# Minibinder design against a Mycolicibacterium phlei TetR family regulator

The target is a TetR family transcriptional regulator from Mycolicibacterium phlei.

Target sequence: MRRDIALRAAELFERQGVANTTAEQIAVAAGISLRTFYRHCPIKEEALNALLEEDTSKFLEEFERRPDDESLAVSAGAALVHAWGHSAGDTRRTVKIMLADPALKARWLAGVRRAQDLLVPLVAQRIGDQEGGLRASVLAALLVNYASTVLEHWVIHDQSRELDEIVEDARGVWTEIG

Starting binder sequence: MSSIKMSVLLAYNRAVRGFLAKAEAAGNEEAVRRFEARVRRLLERVERGEITEDEAERELERILDEEEARLEAAS

The predicted pose of the binder on its target:
Amino acid sequence: MRRDIALRAAELFERQGVANTTAEQIAVAAGISLRTFYRHCPIKEEALNALLEEDTSKFLEEFERRPDDESLAVSAGAALVHAWGHSAGDTRRTVKIMLADPALKARWLAGVRRAQDLLVPLVAQRIGDQEGGLRASVLAALLVNYASTVLEHWVIHDQSRELDEIVEDARGVWTEIG
Amino acid sequence: MSSIKMSVLLAYNRAVRGFLAKAEAAGNEEAVRRFEARVRRLLERVERGEITEDEAERELERILDEEEARLEAAS
């Protein structure tokens, strides 16, 4: 249901623009009542959030599954590829739609920050820090923003390569920092 | 695994957050604990393959309806 809301909203947003799309149109296209739509999407600009939720869950689950002796950067890159690199074109298309419209981009950025917050305890566990400690918090911010920047570049600028190739290309940046 | 899915649901799902905000504003700790327990068990059933994600989504809607009705009756 929530995935259907997001897919139907993406089609309408792409075809007629966000401004010309109503909550009622999305609800009809998704086969739900307007009441059910507003239960999940207080405003139409949040209609794509279910895909962000799904992809964030995949990212976090894969990060948690990675070997403890991997670097954090390798683990984050692998989790990114797992969550976004093997999806049908719907995920790449949806992210592209969100980045193209200012109101949808605001929802994307809020979602990235939520993913950062959710990653903190997983990083803390990996490095032996207190849950919510400063080291884990800073590392989670670095990892999520690295991952989201790579994803955004792939979606907008690099149509010729697979996501894993771009992840590998970008990994060298970590040696430049340290 | 269900712990990550629960955490993501709490962070992103507006229907779930909306209910919990209402229950917390009412000071109804039992409603919060019961709702979270019901959702956690639902996510565990999906993980075990006992129900599909579509079936779980329908059940979540039912859980929300039931718990909202209980919260109203308790006020």

Every structure and binding outcome described here is computed, and none comes from an experiment.

Mutant 1. M6L/A11M, both in the binder's first helix, is expected to be a much weaker binder than the starting design. Binder A11 lies against target L118, while M6 has no lasting contact. The mutant yields no reliable model of the complex, so contacts cannot show which mutation is responsible. The starting design remains the current lead.

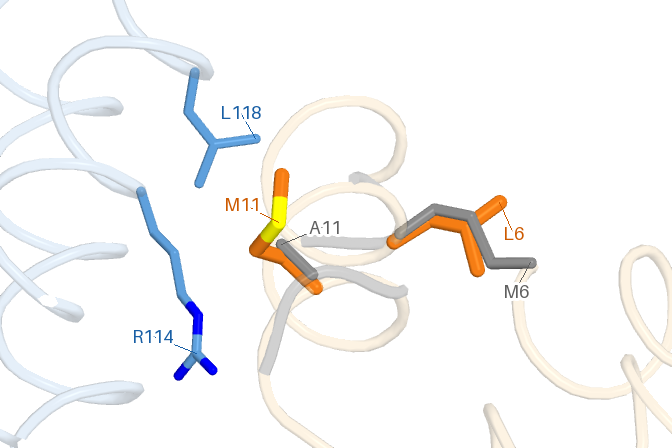
A11M and M6L near target R114 and L118, with old side chains in gray, new ones in orange and target residues in blue. Here and below, any dashes link polar atoms that lie close in one sampled model; some don't hold up in repeat predictions, and the text doesn't count them.

Mutant 2. With L9Y/A11M/E57D, predicted affinity increases. In helix 1, Y9 rests on target E53, which the leucine only grazed, and M11 reaches target R114 as well as L118. In helix 4, the shorter D57 gives up a salt bridge to target R2 but still hydrogen bonds to the backbone of target M1 and R2. The larger helix 1 side chains may help by covering more surface, though no mutation is tested alone. A11M is evidently tolerated here, which casts suspicion on M6L in mutant 1. All three mutations carry forward as the current lead.

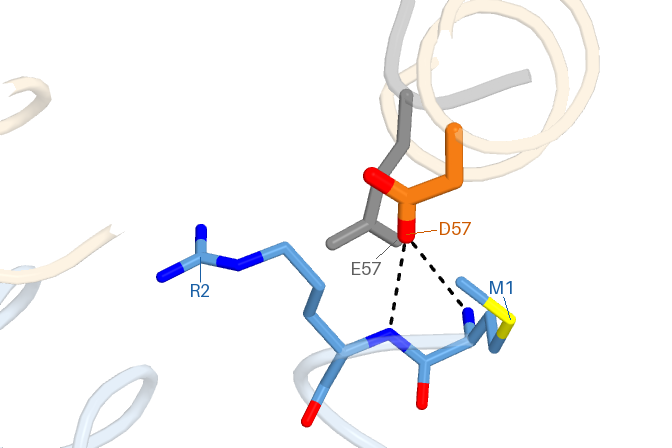
E57D beside target M1 and R2.

Mutant 3. Y12M/R14G/D57E leaves predicted affinity about the same. In helix 1, M12 keeps the tyrosine's contacts with target L52 and E53 and adds T56, but loses its backbone hydrogen bonds to target R2 and N49. G14, in helix 2, forfeits the arginine's contact with target P42 and salt bridge to E46, while E57 restores the salt bridge to target R2. Gains and losses may cancel, and neither Y12 nor R14 appears indispensable. The current lead is unchanged.

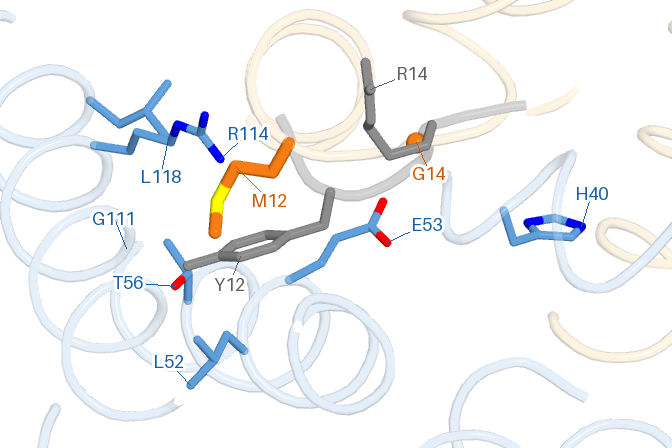
Y12M and R14G, with target H40, L52, E53, T56 and R114 among the residues drawn.

Mutant 4. I4A/Y12N/D57E is predicted to destabilize the complex severely, and no dependable binding pose emerges. In the current lead, I4 in helix 1 sits against target L60, E61, E64 and L122, and Y12 covers target N49, L52 and E53. Alanine and asparagine both offer much less nonpolar surface, a plausible cause of the loss. D57E is a less likely one, since the starting design and mutant 3 both accommodate glutamate there.

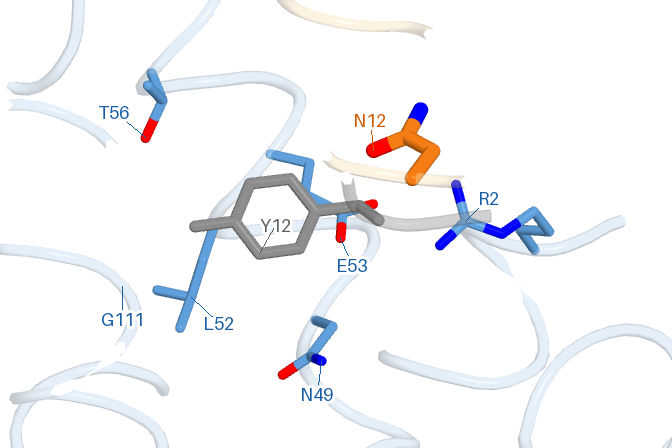
Y12N among target R2, N49, L52, E53 and T56.

Mutant 5. S7E/R14V/L64K is expected to be a weaker binder than the current lead. E7 in helix 1 touches target L118 as the serine did, but puts a charge beside a hydrophobic side chain. V14 stays against target P42 and E46 without the salt bridge. In helix 4, K64 loses the leucine's contact with target R39, perhaps because the two positive charges repel. Binder A15 also loses its hold on R39, so a looser grip on that arginine may contribute.

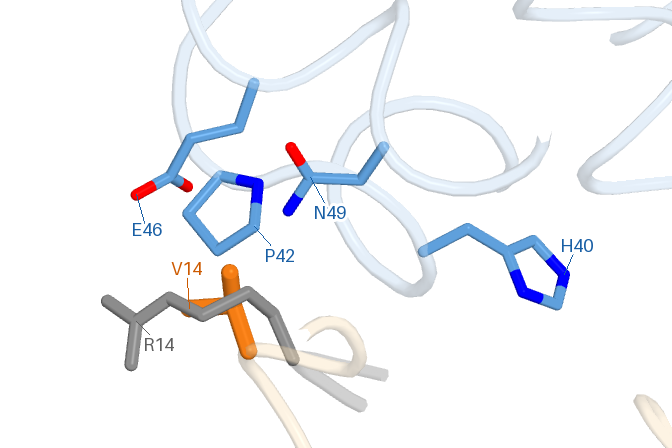
R14V next to target H40, P42, E46 and N49.

Mutant 6. For Y12F/A15P, predicted affinity decreases sharply. Phenylalanine removes the hydroxyl from binder Y12, which lies among target N49, L52 and E53. Proline removes the backbone NH at position 15 in helix 2, where the alanine touches target H40 and shares a backbone hydrogen bond with target R39. No trustworthy pose is found, and this mutant alone cannot separate the two effects.

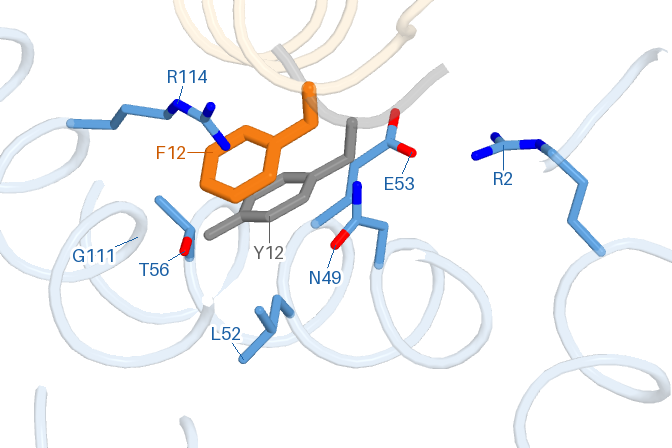
Y12F with target R2, N49, L52, E53 and T56 around it.

Mutant 7. M11L/E61Q is predicted to destabilize the complex greatly, leaving no credible pose. In the current lead, binder E61 in helix 4 forms a salt bridge with target R39 and a hydrogen bond with target H40. Glutamine has a similar shape but lacks the charge. Branched leucine may also fit less well than flexible M11 against target R114 and L118. Either change could account for the result.

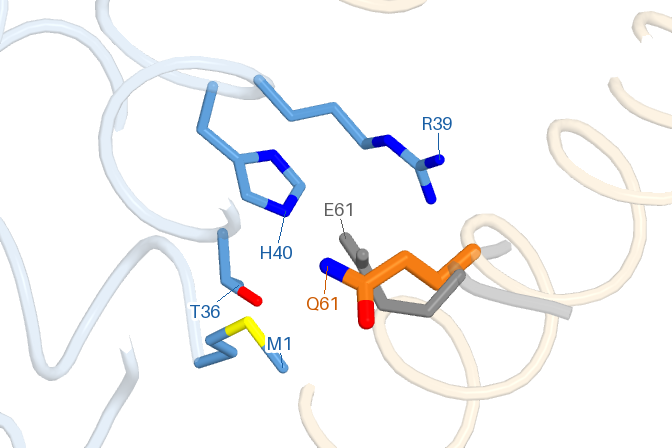
E61Q facing target M1, T36, R39 and H40.

Mutant 8. D57Q/E61D is expected to be a far weaker binder, again without a reliable pose. Both mutations lie in helix 4. Glutamine removes the carboxylate that binds the backbone of target M1 and R2. Aspartate keeps the charge at position 61 but is one carbon shorter, and may be unable to bridge target R39 and H40.

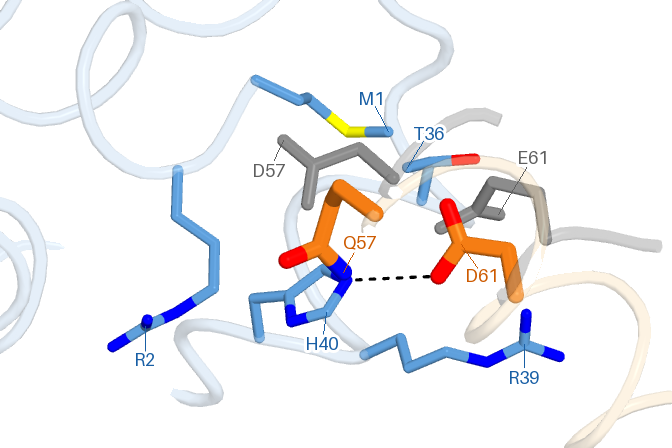
E61D and D57Q near target M1, R2, T36, R39 and H40.

Mutant 9. A15P/R70E brings a large increase in predicted affinity. P15 gives up the alanine's backbone hydrogen bond to target R39 and rests on target H40 and P42, where its rigid ring may fit well and steady helix 2. Position 70, in helix 4, has no persistent target contact before or after, so any effect of it is probably indirect. Elsewhere, binder K5 regains a salt bridge to target E61, Y12 regains a hydrogen bond to target T56, and M11 trades target L118 for G111. Because proline is accepted here, Y12F becomes the likelier problem in mutant 6, although R70E also differs. Both mutations enter the current lead.

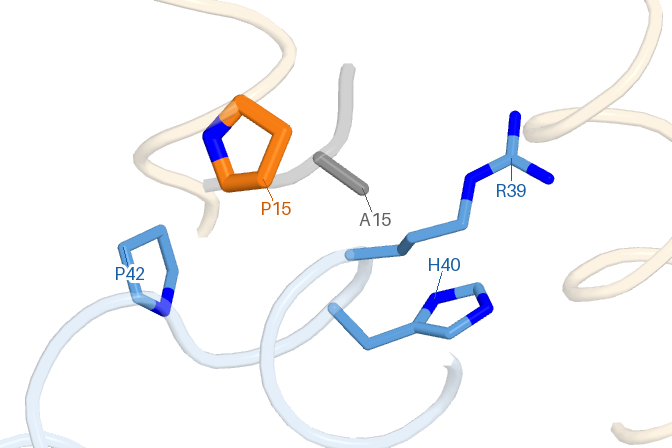
A15P alongside target R39, H40 and P42.

Mutant 10. Predicted affinity decreases with M11V/E53D. The shorter V11 still touches target R114 but no longer reaches G111. Binder position 53, in helix 4, loses an unfavorable approach to a like charge and has no lasting target contact as aspartate. The reduced reach at position 11 is the more apparent explanation, though it is not isolated.

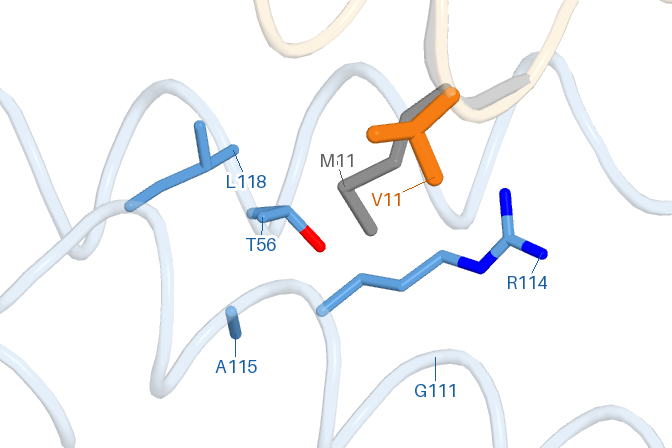
M11V near target T56, G111, R114, A115 and L118.

Mutant 11. I4W/K5R, in helix 1, is predicted to stabilize the complex. W4 keeps the isoleucine's contacts with target L60, E61 and L122, adds S57 and hydrogen bonds to E64. Tryptophan seems well suited to a leucine patch with an acidic rim, having a broad nonpolar face and an NH donor. R5 retains the lysine's salt bridge to target E61, and binder S2 gains a hydrogen bond to target E64. The pair becomes part of the current lead.

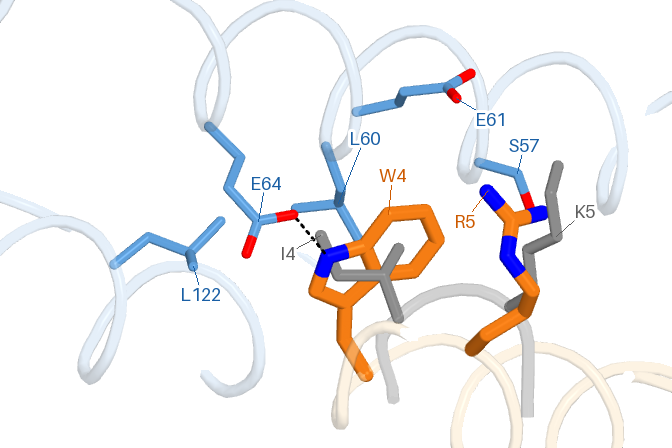
I4W and K5R against target S57, L60, E61, E64 and L122.

Mutant 12. S2R/D57Y is expected to be a much weaker binder. In the binder's N-terminal loop, R2 replaces the serine's hydrogen bond to target E64 with a salt bridge, but also comes close to positively charged target R65. Y57 lies on target M1 and H40 and loses the aspartate's hydrogen bonds to the backbone of target M1 and R2. The binder's R5 salt bridge disappears too. These losses appear to outweigh the new charge pair.

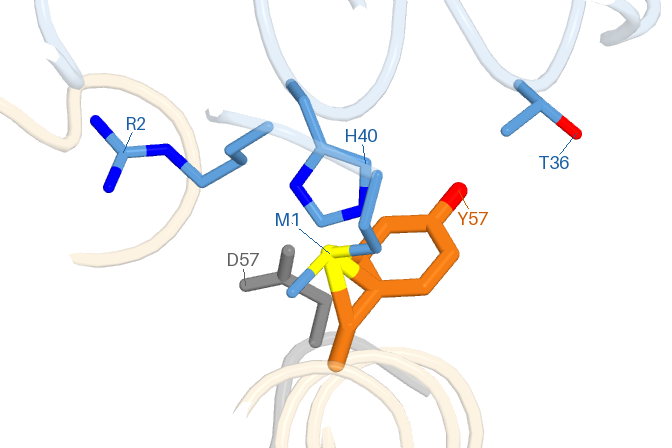
D57Y near target M1, R2, T36 and H40.

Mutant 13. N13K/R14Y/R58D is predicted to destabilize the complex substantially. K13, in the loop before helix 2, gains a salt bridge to target E53 but sits near the like charge of target R2. Y14 lies on target R39, H40 and P42, and binder R17 takes over the salt bridge to target E46. Position 58 in helix 4 loses a marginal contact with target M1. Binder P15 comes off target P42, so the tyrosine may be crowding that site, but the contacts do not single out a cause.

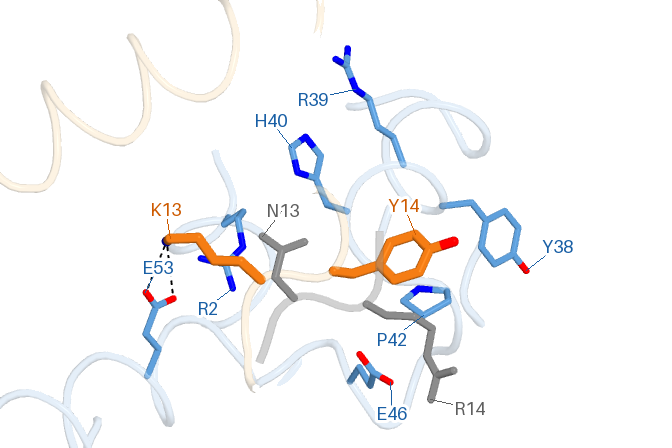
R14Y and N13K, with target R2, R39, H40, P42, E46 and E53.

Mutant 14. With S2R/M11N/Y12W, predicted affinity decreases steeply and no convincing pose remains. Asparagine puts a short polar group where M11 meets target G111 and R114. Tryptophan is bulkier than Y12 and lacks the hydroxyl suited to bonding with target T56, so it may not fit beside target L52 and E53. S2R, shared with mutant 12, may also contribute.

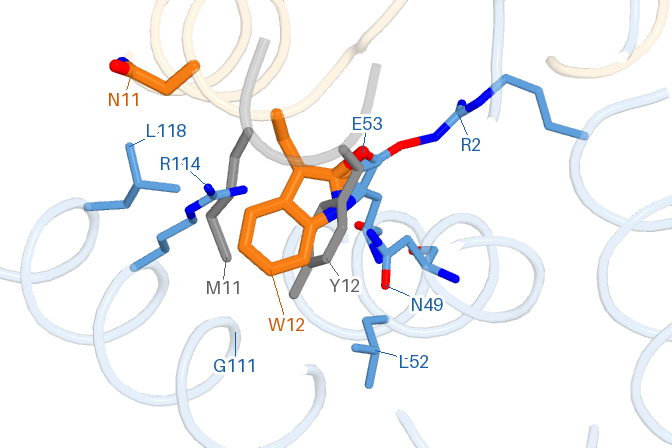
Y12W and M11N near target N49, L52, E53, G111, R114 and L118.

Mutant 15. R14K/E61M is expected to be a weaker binder than the current lead. K14 touches target P42 and E46, while the salt bridge to E46 passes to binder R17. M61 keeps its backbone hydrogen bond to target R39 and still lies on R39 and H40, but loses the glutamate's salt bridge and side-chain hydrogen bond. Since even glycine is tolerated at position 14 in mutant 3, the missing carboxylate is the likelier cause.

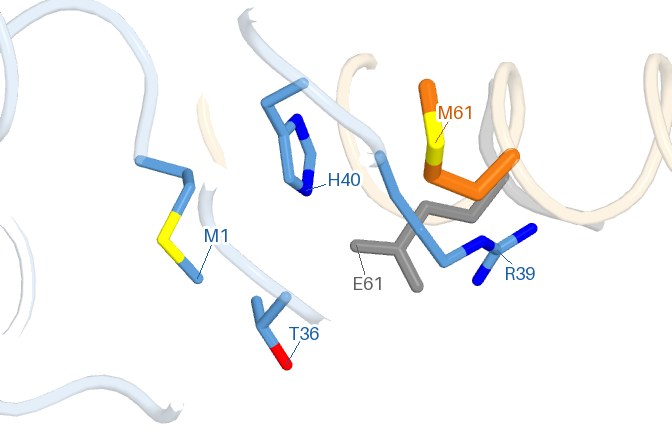
E61M beside target M1, T36, R39 and H40.

Mutant 16. W4T/Y12T causes a large decrease in predicted affinity. T4 keeps a hydrogen bond to target E64 but no longer covers L60 or L122. T12 touches only target S57, leaving the site at N49, L52 and E53, and the binder shifts to a different pose. As in mutant 4, shrinking both large helix 1 side chains seems to remove the surface that holds the helix in place.

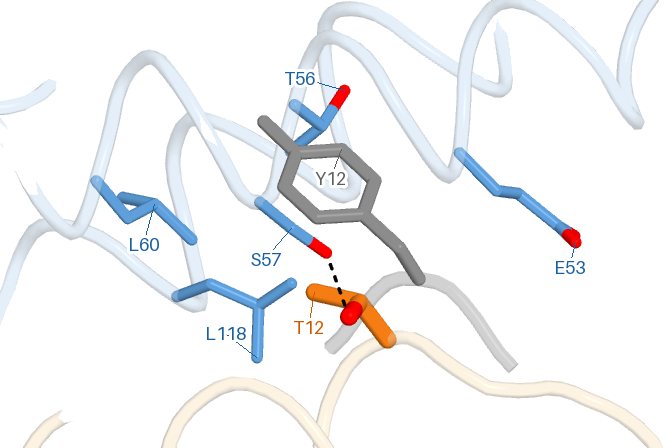
Y12T near target E53, T56, S57, L60 and L118, with the old binder overlaid on the new pose.

The best design overall is mutant 11, which carries I4W/K5R/L9Y/A11M/A15P/E57D/R70E. It has a confidently modelled interface and is expected to be a much stronger binder than the starting design.

Final binder sequence: MSSWRMSVYLMYNRPVRGFLAKAEAAGNEEAVRRFEARVRRLLERVERGEITEDEADRELERILDEEEAELEAAS

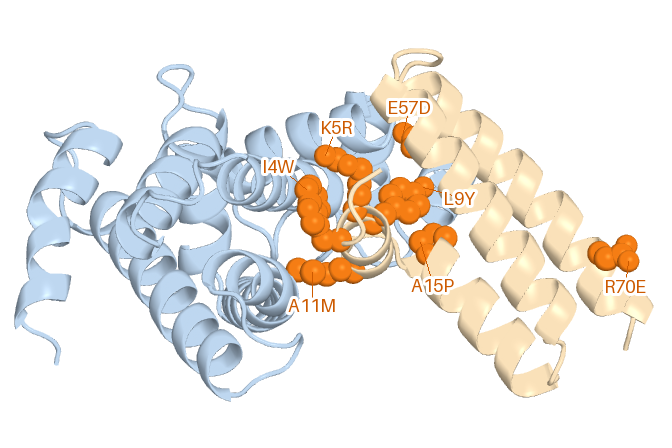
The whole final complex, with the target in pale blue, the binder in pale orange and side chains that differ from the start as orange spheres.

For this target, the predictions favor large side chains along binder helix 1, though each preference is inferred from combined mutations. Tryptophan at position 4 covers target L60 and L122, methionine at 11 reaches G111 and R114, and tyrosine at 12 lies on L52 and E53 while bonding to T56. Methionine is the only replacement at 12 that appears tolerated. A basic residue at 5 pairs with target E61. In helix 2, proline at 15 suits target H40 and P42, while arginine at 14 pairs with E46 but seems less critical.

In helix 4, the predictions favor acids: aspartate or glutamate at 57 for the target's N-terminal backbone, and glutamate at 61 for target R39 and H40, supported by binder D65. They disfavor small side chains at 4 and 12, short replacements for methionine at 11, removing the acid at 57, and shortening or neutralizing the one at 61. New positive charges near target R2, R39 or R65 also appear only in mutants with lower predicted affinity, even where they add a salt bridge.